# Nanobody design review: a Campylobacter MmcQ/YjbR family DNA-binding protein

An aspartate on a helix marks this site on the MmcQ/YjbR family DNA-binding protein from Campylobacter, with residues from the starting nanobody's CDR1 and CDR2 gathered around it. Every structure and every effect on binding described here is a computational prediction, not a measurement.

Target sequence: MMPVRKRVFSYIEEKFGSQGERIFDKHPEFAVFRHAKNRKWFAVFMRVDGGKLGLKSAHELEILNLKCKPDLAAILRDGDQILPAYHMNKKHWISVNLSSKIAPGQVEDLIDLSFELTR

Starting nanobody: QVQLVESGGGMVQPGGSLRLSCAASGFTFSDYHMSWVRRAPGKGPEWVSYIFRHLNIPLYADSVKGRFTISRDNAKNTLYLQMNSLKPEDTALYYCARADLPYGDFDYWGQGTQVTVSS

In silico complex, binder last:
Amino acid sequence: MMPVRKRVFSYIEEKFGSQGERIFDKHPEFAVFRHAKNRKWFAVFMRVDGGKLGLKSAHELEILNLKCKPDLAAILRDGDQILPAYHMNKKHWISVNLSSKIAPGQVEDLIDLSFELTR
Amino acid sequence: QVQLVESGGGMVQPGGSLRLSCAASGFTFSDYHMSWVRRAPGKGPEWVSYIFRHLNIPLYADSVKGRFTISRDNAKNTLYLQMNSLKPEDTALYYCARADLPYGDFDYWGQGTQVTVSS
């Protein structure tokens, strides 16, 4: 049984050849995934208190910030699996709640979309 | 050998409907994003619609939103495009295309099926 974080990191590493970069000194658990050529961020892993994400739970949650088309992001946000982006532009980014019951295939599709949008 | 074979095109009056099918073989259909692309006379290719592997939200070009519906049946290895309220500007050769990334490069295309909407 593999933690969701490790499955997500392995997917990104295998498909896109991107290793999670630990560039936040105060948050060593955060990881940034960049394109090799243009160095743009296409995925950002964070651990964030649920209260800061607009949830009633005080539990720390794992999220993946991904770029998304604004009209699709508006459709996807459900207040549980897909949240308004944490610390990223909320029009063009979403926070995927990896601690939710979101299906792995859906996470992968959203990662693929973010990679393409940041090309 | 990867094969994509489109069917269901034909001649129709403005306001009419057609349903296109694309039979896929030679690869694991469920592993790929799929798209419809069209080429009108004297024009370059125009992306029409897109469907993810797992995420259950199709994407559409603005010119076809509300009129066209993309779907897939992974059990039958078939992609569909239901086209309603057809207009003369929808006249084109319609291609089924396989994609590794949303909106990304398409690596295999079918031969196309002709749709003609005559006034």

Numbering is sequential along each chain and follows no antibody scheme. The aspartate is target D109, which shares an acidic helix face with D112 and E116. Nearby, the target offers leucines (L72, L76, L110, L113), aromatic rings (Y11, F16, F115) and lysines (K15, K69). Every swap is made in the binder, and each mutant is compared with the parent sequence, meaning the best design at that point.

## 1. R53H

With R53H, predicted affinity is severely compromised. In CDR2, R53 forms salt bridges with target D109 and D112 and a hydrogen bond to Y11, despite lying near the positive K15. The mutant cannot be placed reliably on the target. Histidine, shorter and mostly neutral, probably lacks the reach and charge to serve both aspartates.

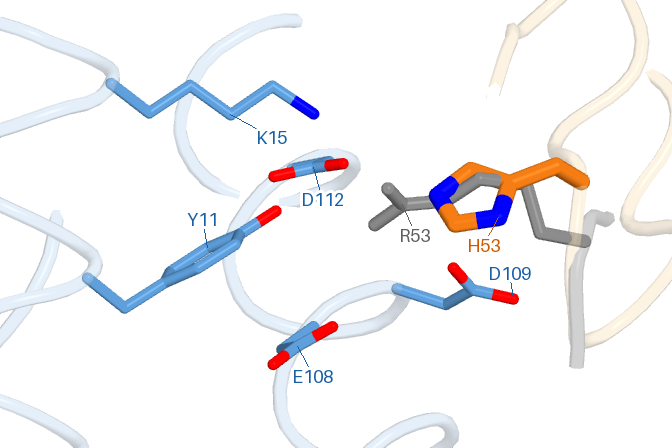
R53H, with the old side chain in gray, the new one in orange, and target Y11, K15, D109 and D112 in blue. Only one of the repeated predictions is pictured each time, with dashes for its possible hydrogen bonds; some don't hold up in repeat predictions, and the text doesn't count them.

## 2. L55N

L55N modifies the same loop, and computed affinity falls sharply. The leucine rests against target Q106, D109 and L110 while its backbone hydrogen-bonds to D109. No dependable bound structure emerges with asparagine. Since the side chains are similar in size, the likely problem is a polar amide where the helix favors a nonpolar surface.

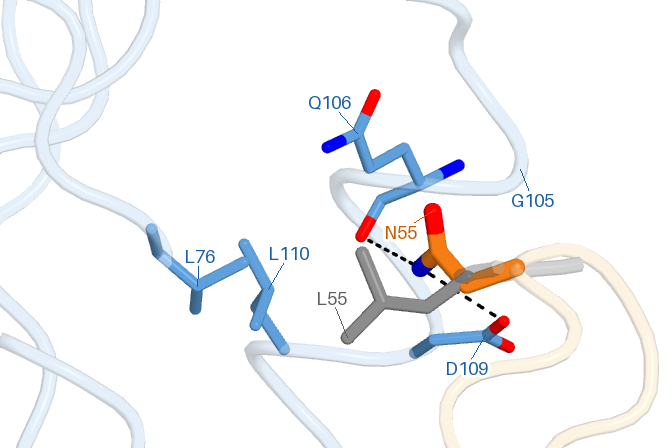
L55N beside target Q106, D109 and L110.

## 3. G104R

For the binder carrying G104R, modelled association is favored over the parent sequence. The CDR3 glycine only grazes target E116, whereas arginine lies against it and forms a salt bridge. That pairing apparently outweighs the like charges now close together: binder R104 with target R119, and binder D105 with target E116. G104R is carried forward.

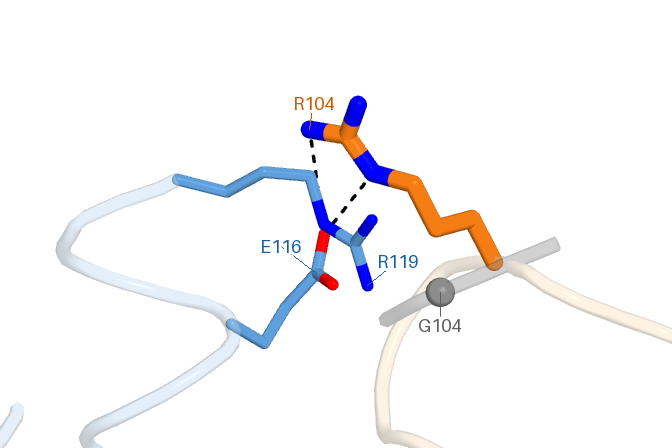
G104R with target E116 and R119.

## 4. L101F

Modelling suggests that, upon L101F, the binder loses affinity. In CDR3, L101 fits against target F16, D112 and F115. Phenylalanine keeps the aromatic neighbors but trades D112 for K15, and binder D100 loses its salt bridge to that lysine. The larger ring may shift this stretch of the loop.

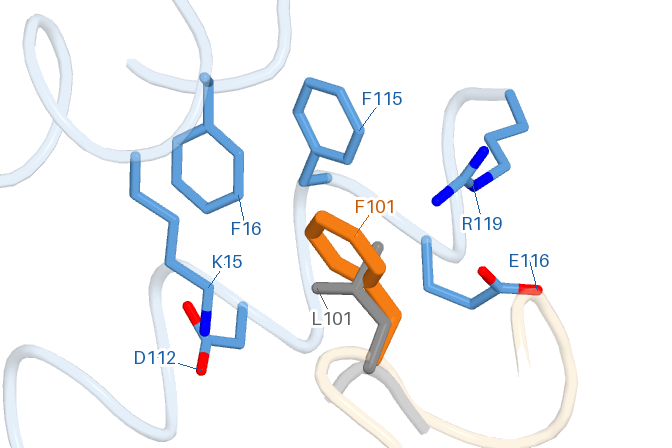
L101F among target K15, F16, D112 and F115.

## 5. R53Q/Y103W

The R53Q/Y103W mutant is predicted to be a much weaker binder than the parent sequence. Glutamine gives up the arginine's bonds to target Y11, D109 and D112, and merely brushes D109. In CDR3, tryptophan loses the tyrosine's hydrogen bond to target K69 but adds contact with L113 and L117. The missing salt bridges are a plausible cause, although neither swap is isolated.

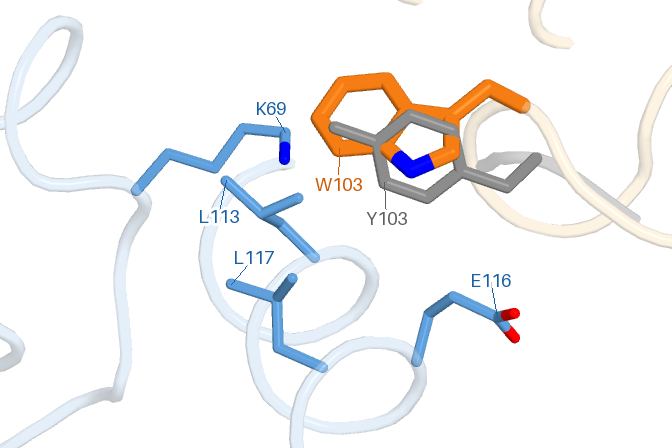
Y103W with target K69, L113 and L117.

## 6. H33Y/F52V

With H33Y/F52V, the binder's predicted hold loosens greatly. In CDR1, histidine hydrogen-bonds to target D112, and tyrosine bonds to D109 as well. In CDR2, valine still meets target D109 and L113, though it offers less surface than phenylalanine. Binder Y50 gains contact with target L113, while binder L101 leaves target F115. The packing seems to rearrange, but this pair alone cannot show which swap is responsible.

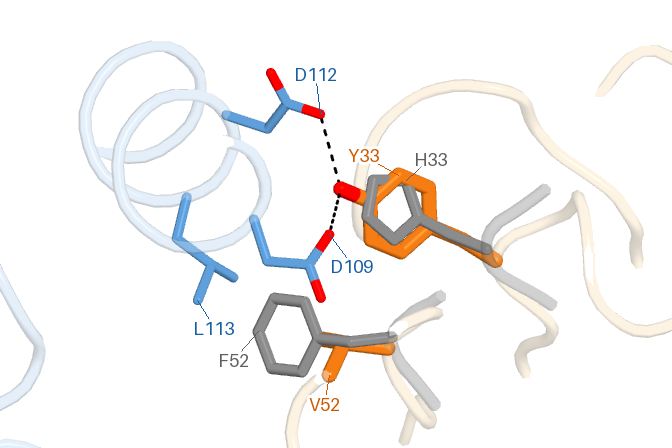
H33Y/F52V against target D109, D112 and L113.

## 7. R53S/R104E

For R53S/R104E, expected affinity is badly compromised, and the model finds no trustworthy placement. The swaps remove the arginines that pair with target D109, D112 and E116. Serine is too short to substitute, and glutamate would bring negative charge toward an acidic surface, so either could contribute.

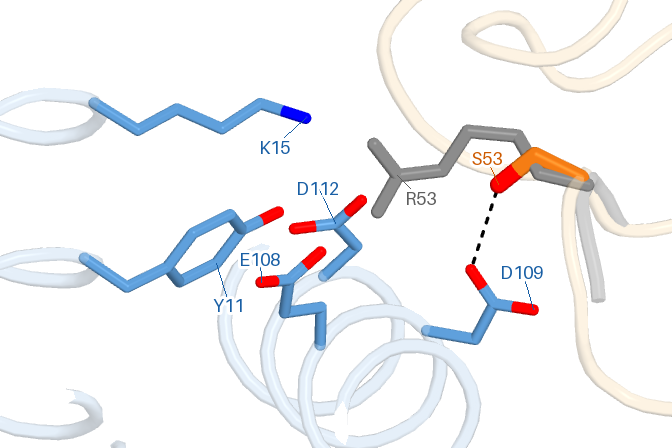
R53S with target Y11, K15, D109 and D112.

## 8. Y103W/R104K

Y103W/R104K alters neighboring CDR3 positions, and predicted affinity falls. Tryptophan spreads over target K69, L113, E116 and L117 without the tyrosine's hydrogen bond to K69. Lysine still touches target E116 but does not reproduce the arginine's salt bridge. Broader contact apparently fails to compensate for the lost polar bonds.

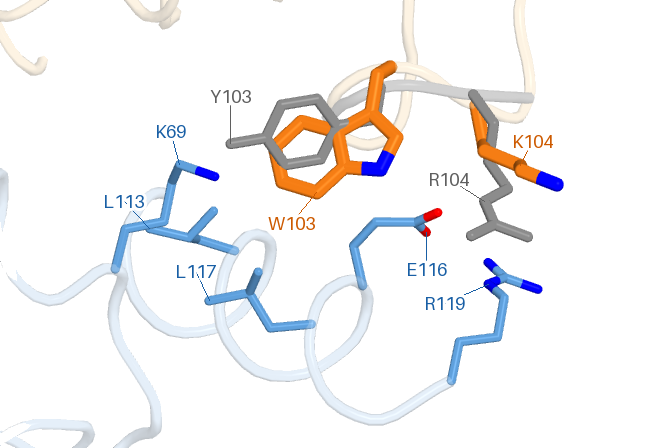
Y103W/R104K beside target K69, L113, E116 and L117.

## 9. F52Y/L59H

For the binder carrying F52Y/L59H, computed association is disfavored relative to the parent sequence. Tyrosine keeps the phenylalanine's contacts with target D109 and L113. Farther along CDR2, position 59 exchanges a glancing contact with target L72 for one with K69. These small differences do not explain the loss.

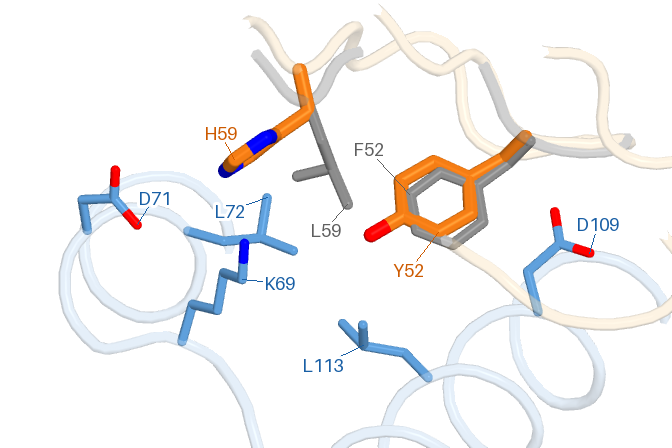
F52Y/L59H with target K69, L72, D109 and L113.

## 10. F52W/Y103R

Upon F52W/Y103R, modelling indicates that the binder loses affinity. Tryptophan meets target D109 and L113, as phenylalanine does. Arginine replaces the tyrosine's hydrogen bond and close fit to target K69 with a nearby positive charge. Repulsion is a reasonable explanation, though the bulkier ring at 52 may also carry a cost.

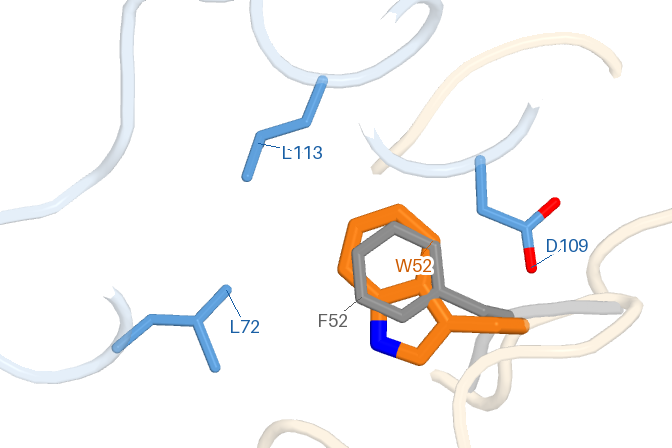
F52W with target L72, D109 and L113.

## 11. R53M

Built from the parent sequence, the R53M mutant is by far the weaker binder in the prediction. Methionine only skims target D109 and D112, with no salt bridges and no bond to Y11. Binder D100 also loses its backbone hydrogen bond to target K15. Together with R53H, this suggests that a long side chain is insufficient without arginine's charged, hydrogen-bonding tip.

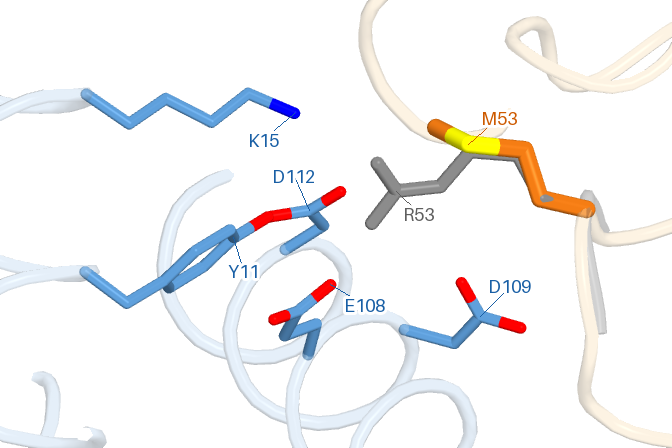
R53M near target Y11, K15, D109 and D112.

## 12. F52R/R104W

With F52R/R104W, the modelled hold loosens drastically, leaving no reliable complex to inspect. In the parent's geometry, arginine at 52 would put a charge beside target L113, and tryptophan at 104 could not form the salt bridge to target E116. Either change might account for the result.

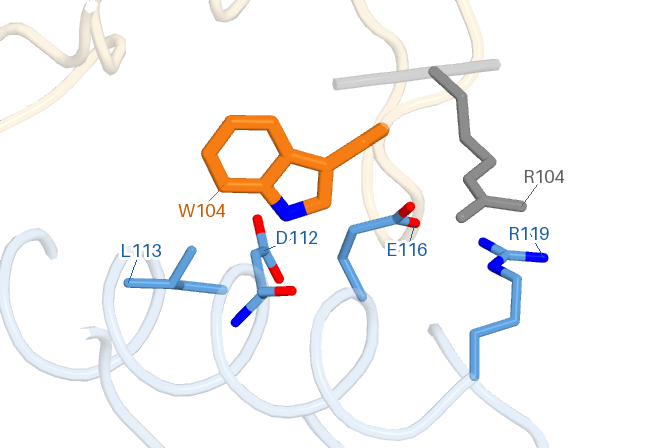
R104W laid onto the parent's pose, with target D112, L113, E116 and R119.

## 13. P102E/D105E

For P102E/D105E, predicted affinity is heavily compromised. The CDR3 proline sits against target D112 and L113. Its replacement pairs with target R119 but approaches the negative E116, while position 105 loses its own salt bridge to R119. Binder D100 also releases target K15, and binder L101 leaves target D112. Losses along the loop suggest that proline helps set its shape, although the swaps are not separated.

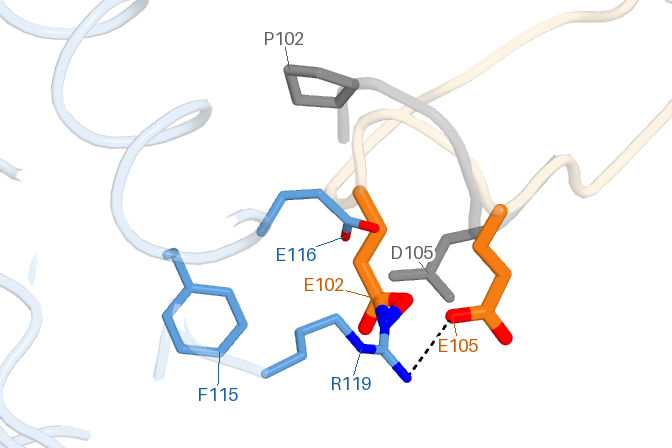
P102E/D105E near target F115, E116 and R119, with the old binder laid onto the new pose.

## 14. D100S/P102Q

D100S/P102Q changes the same loop, and expected affinity drops. Serine keeps neither the aspartate's salt bridge nor its backbone hydrogen bond to target K15. Glutamine leaves the proline's place on target D112 and L113 and just reaches R119. Binder L101 loses target D112 and F115, again suggesting a displaced CDR3, with either swap a possible cause.

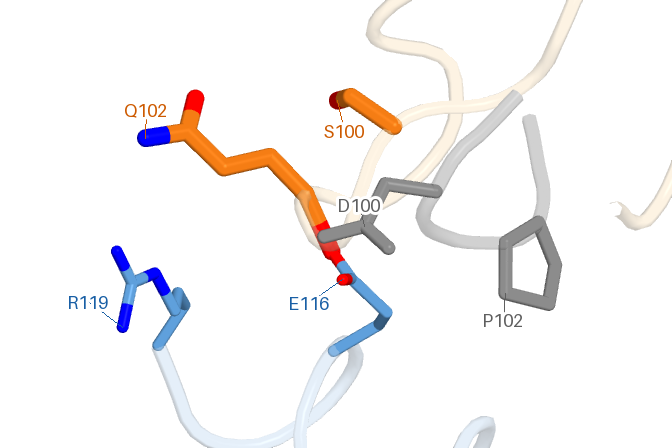
D100S/P102Q near target E116 and R119, with the old binder laid onto the new pose.

## 15. H33Y

For the binder carrying H33Y, predicted association is favored over the parent sequence. Histidine touches target D109 and hydrogen-bonds only to D112. Tyrosine lies against both and bonds to both, probably thanks to its longer reach. The gain comes despite the loss of a salt bridge between binder framework K65 and target D71.

Mutant 6 differs from this one only by F52V, which implicates valine in that large loss. H33Y joins G104R in the parent sequence.

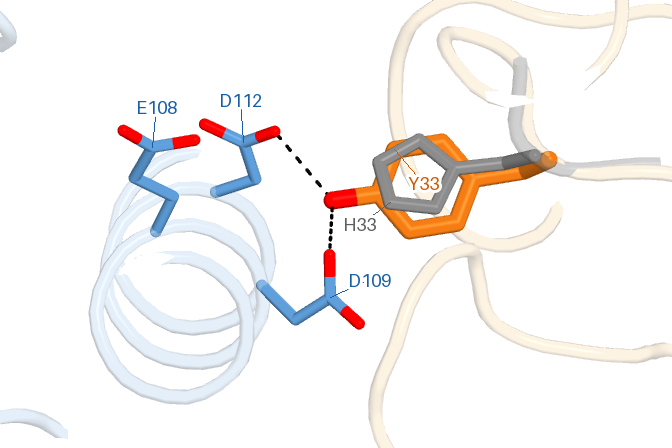
H33Y with target E108, D109 and D112.

## 16. Y103E/D105Q

Modelling suggests that, upon Y103E/D105Q, the binder gains affinity. In the current parent, Y103 rests against target K69 and L113. Glutamate gives up L113 but forms a salt bridge with K69. Glutamine at 105 makes no consistent contact, shedding both the aspartate's salt bridge to target R119 and its unfavorable proximity to E116. Better charge matching at either position could explain the gain, and both swaps are carried forward.

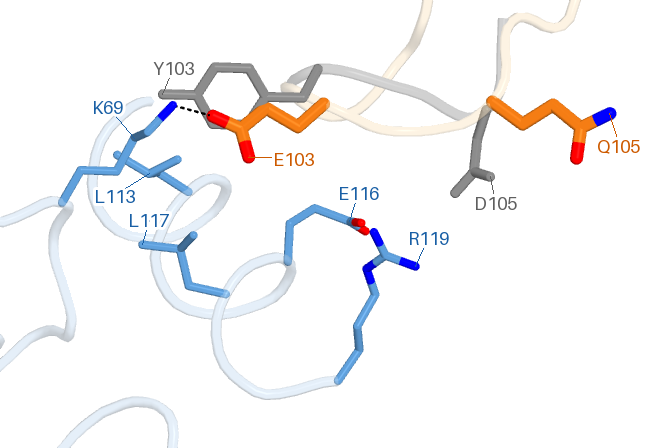
Y103E/D105Q with target K69, L113, E116 and R119.

## 17. F52L/D100T

The F52L/D100T mutant is expected to bind far more weakly than the parent sequence. F52 now lies against target L72 and D109, whereas leucine contacts L113 instead. Binder Y33 also stops resting against target D109. Threonine preserves the backbone hydrogen bond from position 100 to target K15, so the missing ring is the likelier cause, though it is not tested alone. Neither swap is kept.

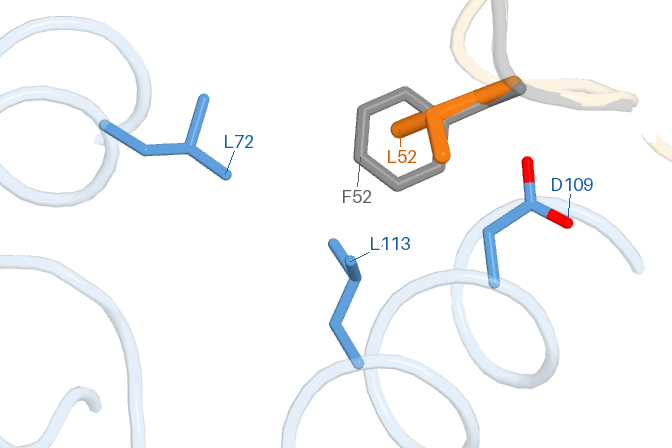
F52L with target L72, D109 and L113.

## The resulting design

The best design is mutant 16, which carries H33Y/Y103E/G104R/D105Q. Its predicted binding is far better than that of the starting nanobody, and its interface is modelled with confidence.

Final sequence: QVQLVESGGGMVQPGGSLRLSCAASGFTFSDYYMSWVRRAPGKGPEWVSYIFRHLNIPLYADSVKGRFTISRDNAKNTLYLQMNSLKPEDTALYYCARADLPERQFDYWGQGTQVTVSS

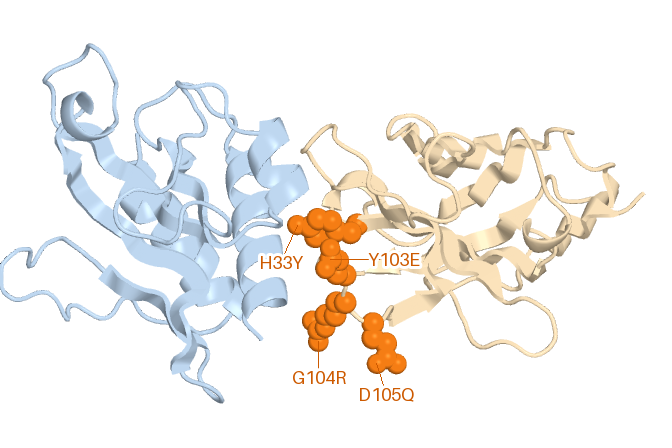
The whole final complex, with the target in pale blue, the binder in pale orange and the H33Y/Y103E/G104R/D105Q side chains as orange spheres.

## What this target wants

The predictions favor a binder that surrounds target D109 and D112 with positive charge and hydrogen-bond donors. Arginine at binder position 53 pairs with both aspartates, and tyrosine at 33 bonds to both. Every mutant that replaces R53 fares far worse.

Around this polar center, the models prefer nonpolar binder side chains of particular shapes: leucine at 55 against target L110, and leucine at 101 against target F16 and F115. Phenylalanine at 52 and proline at 102 also appear worth keeping, although their replacements are all made alongside other swaps.

In CDR3, the favored charges complement their target neighbors: glutamate at 103 beside K69, arginine at 104 beside E116, and neutral glutamine at 105. The evidence for 103 and 105 is joint. In the final model R104 touches target E116 without the earlier salt bridge, so its benefit may not be purely electrostatic.

The predictions argue against removing the charge at binder position 53, shrinking the side chain at 52, making 55 polar or enlarging 101. Less directly, they discourage tryptophan or arginine at 103 and flexible polar residues in place of P102.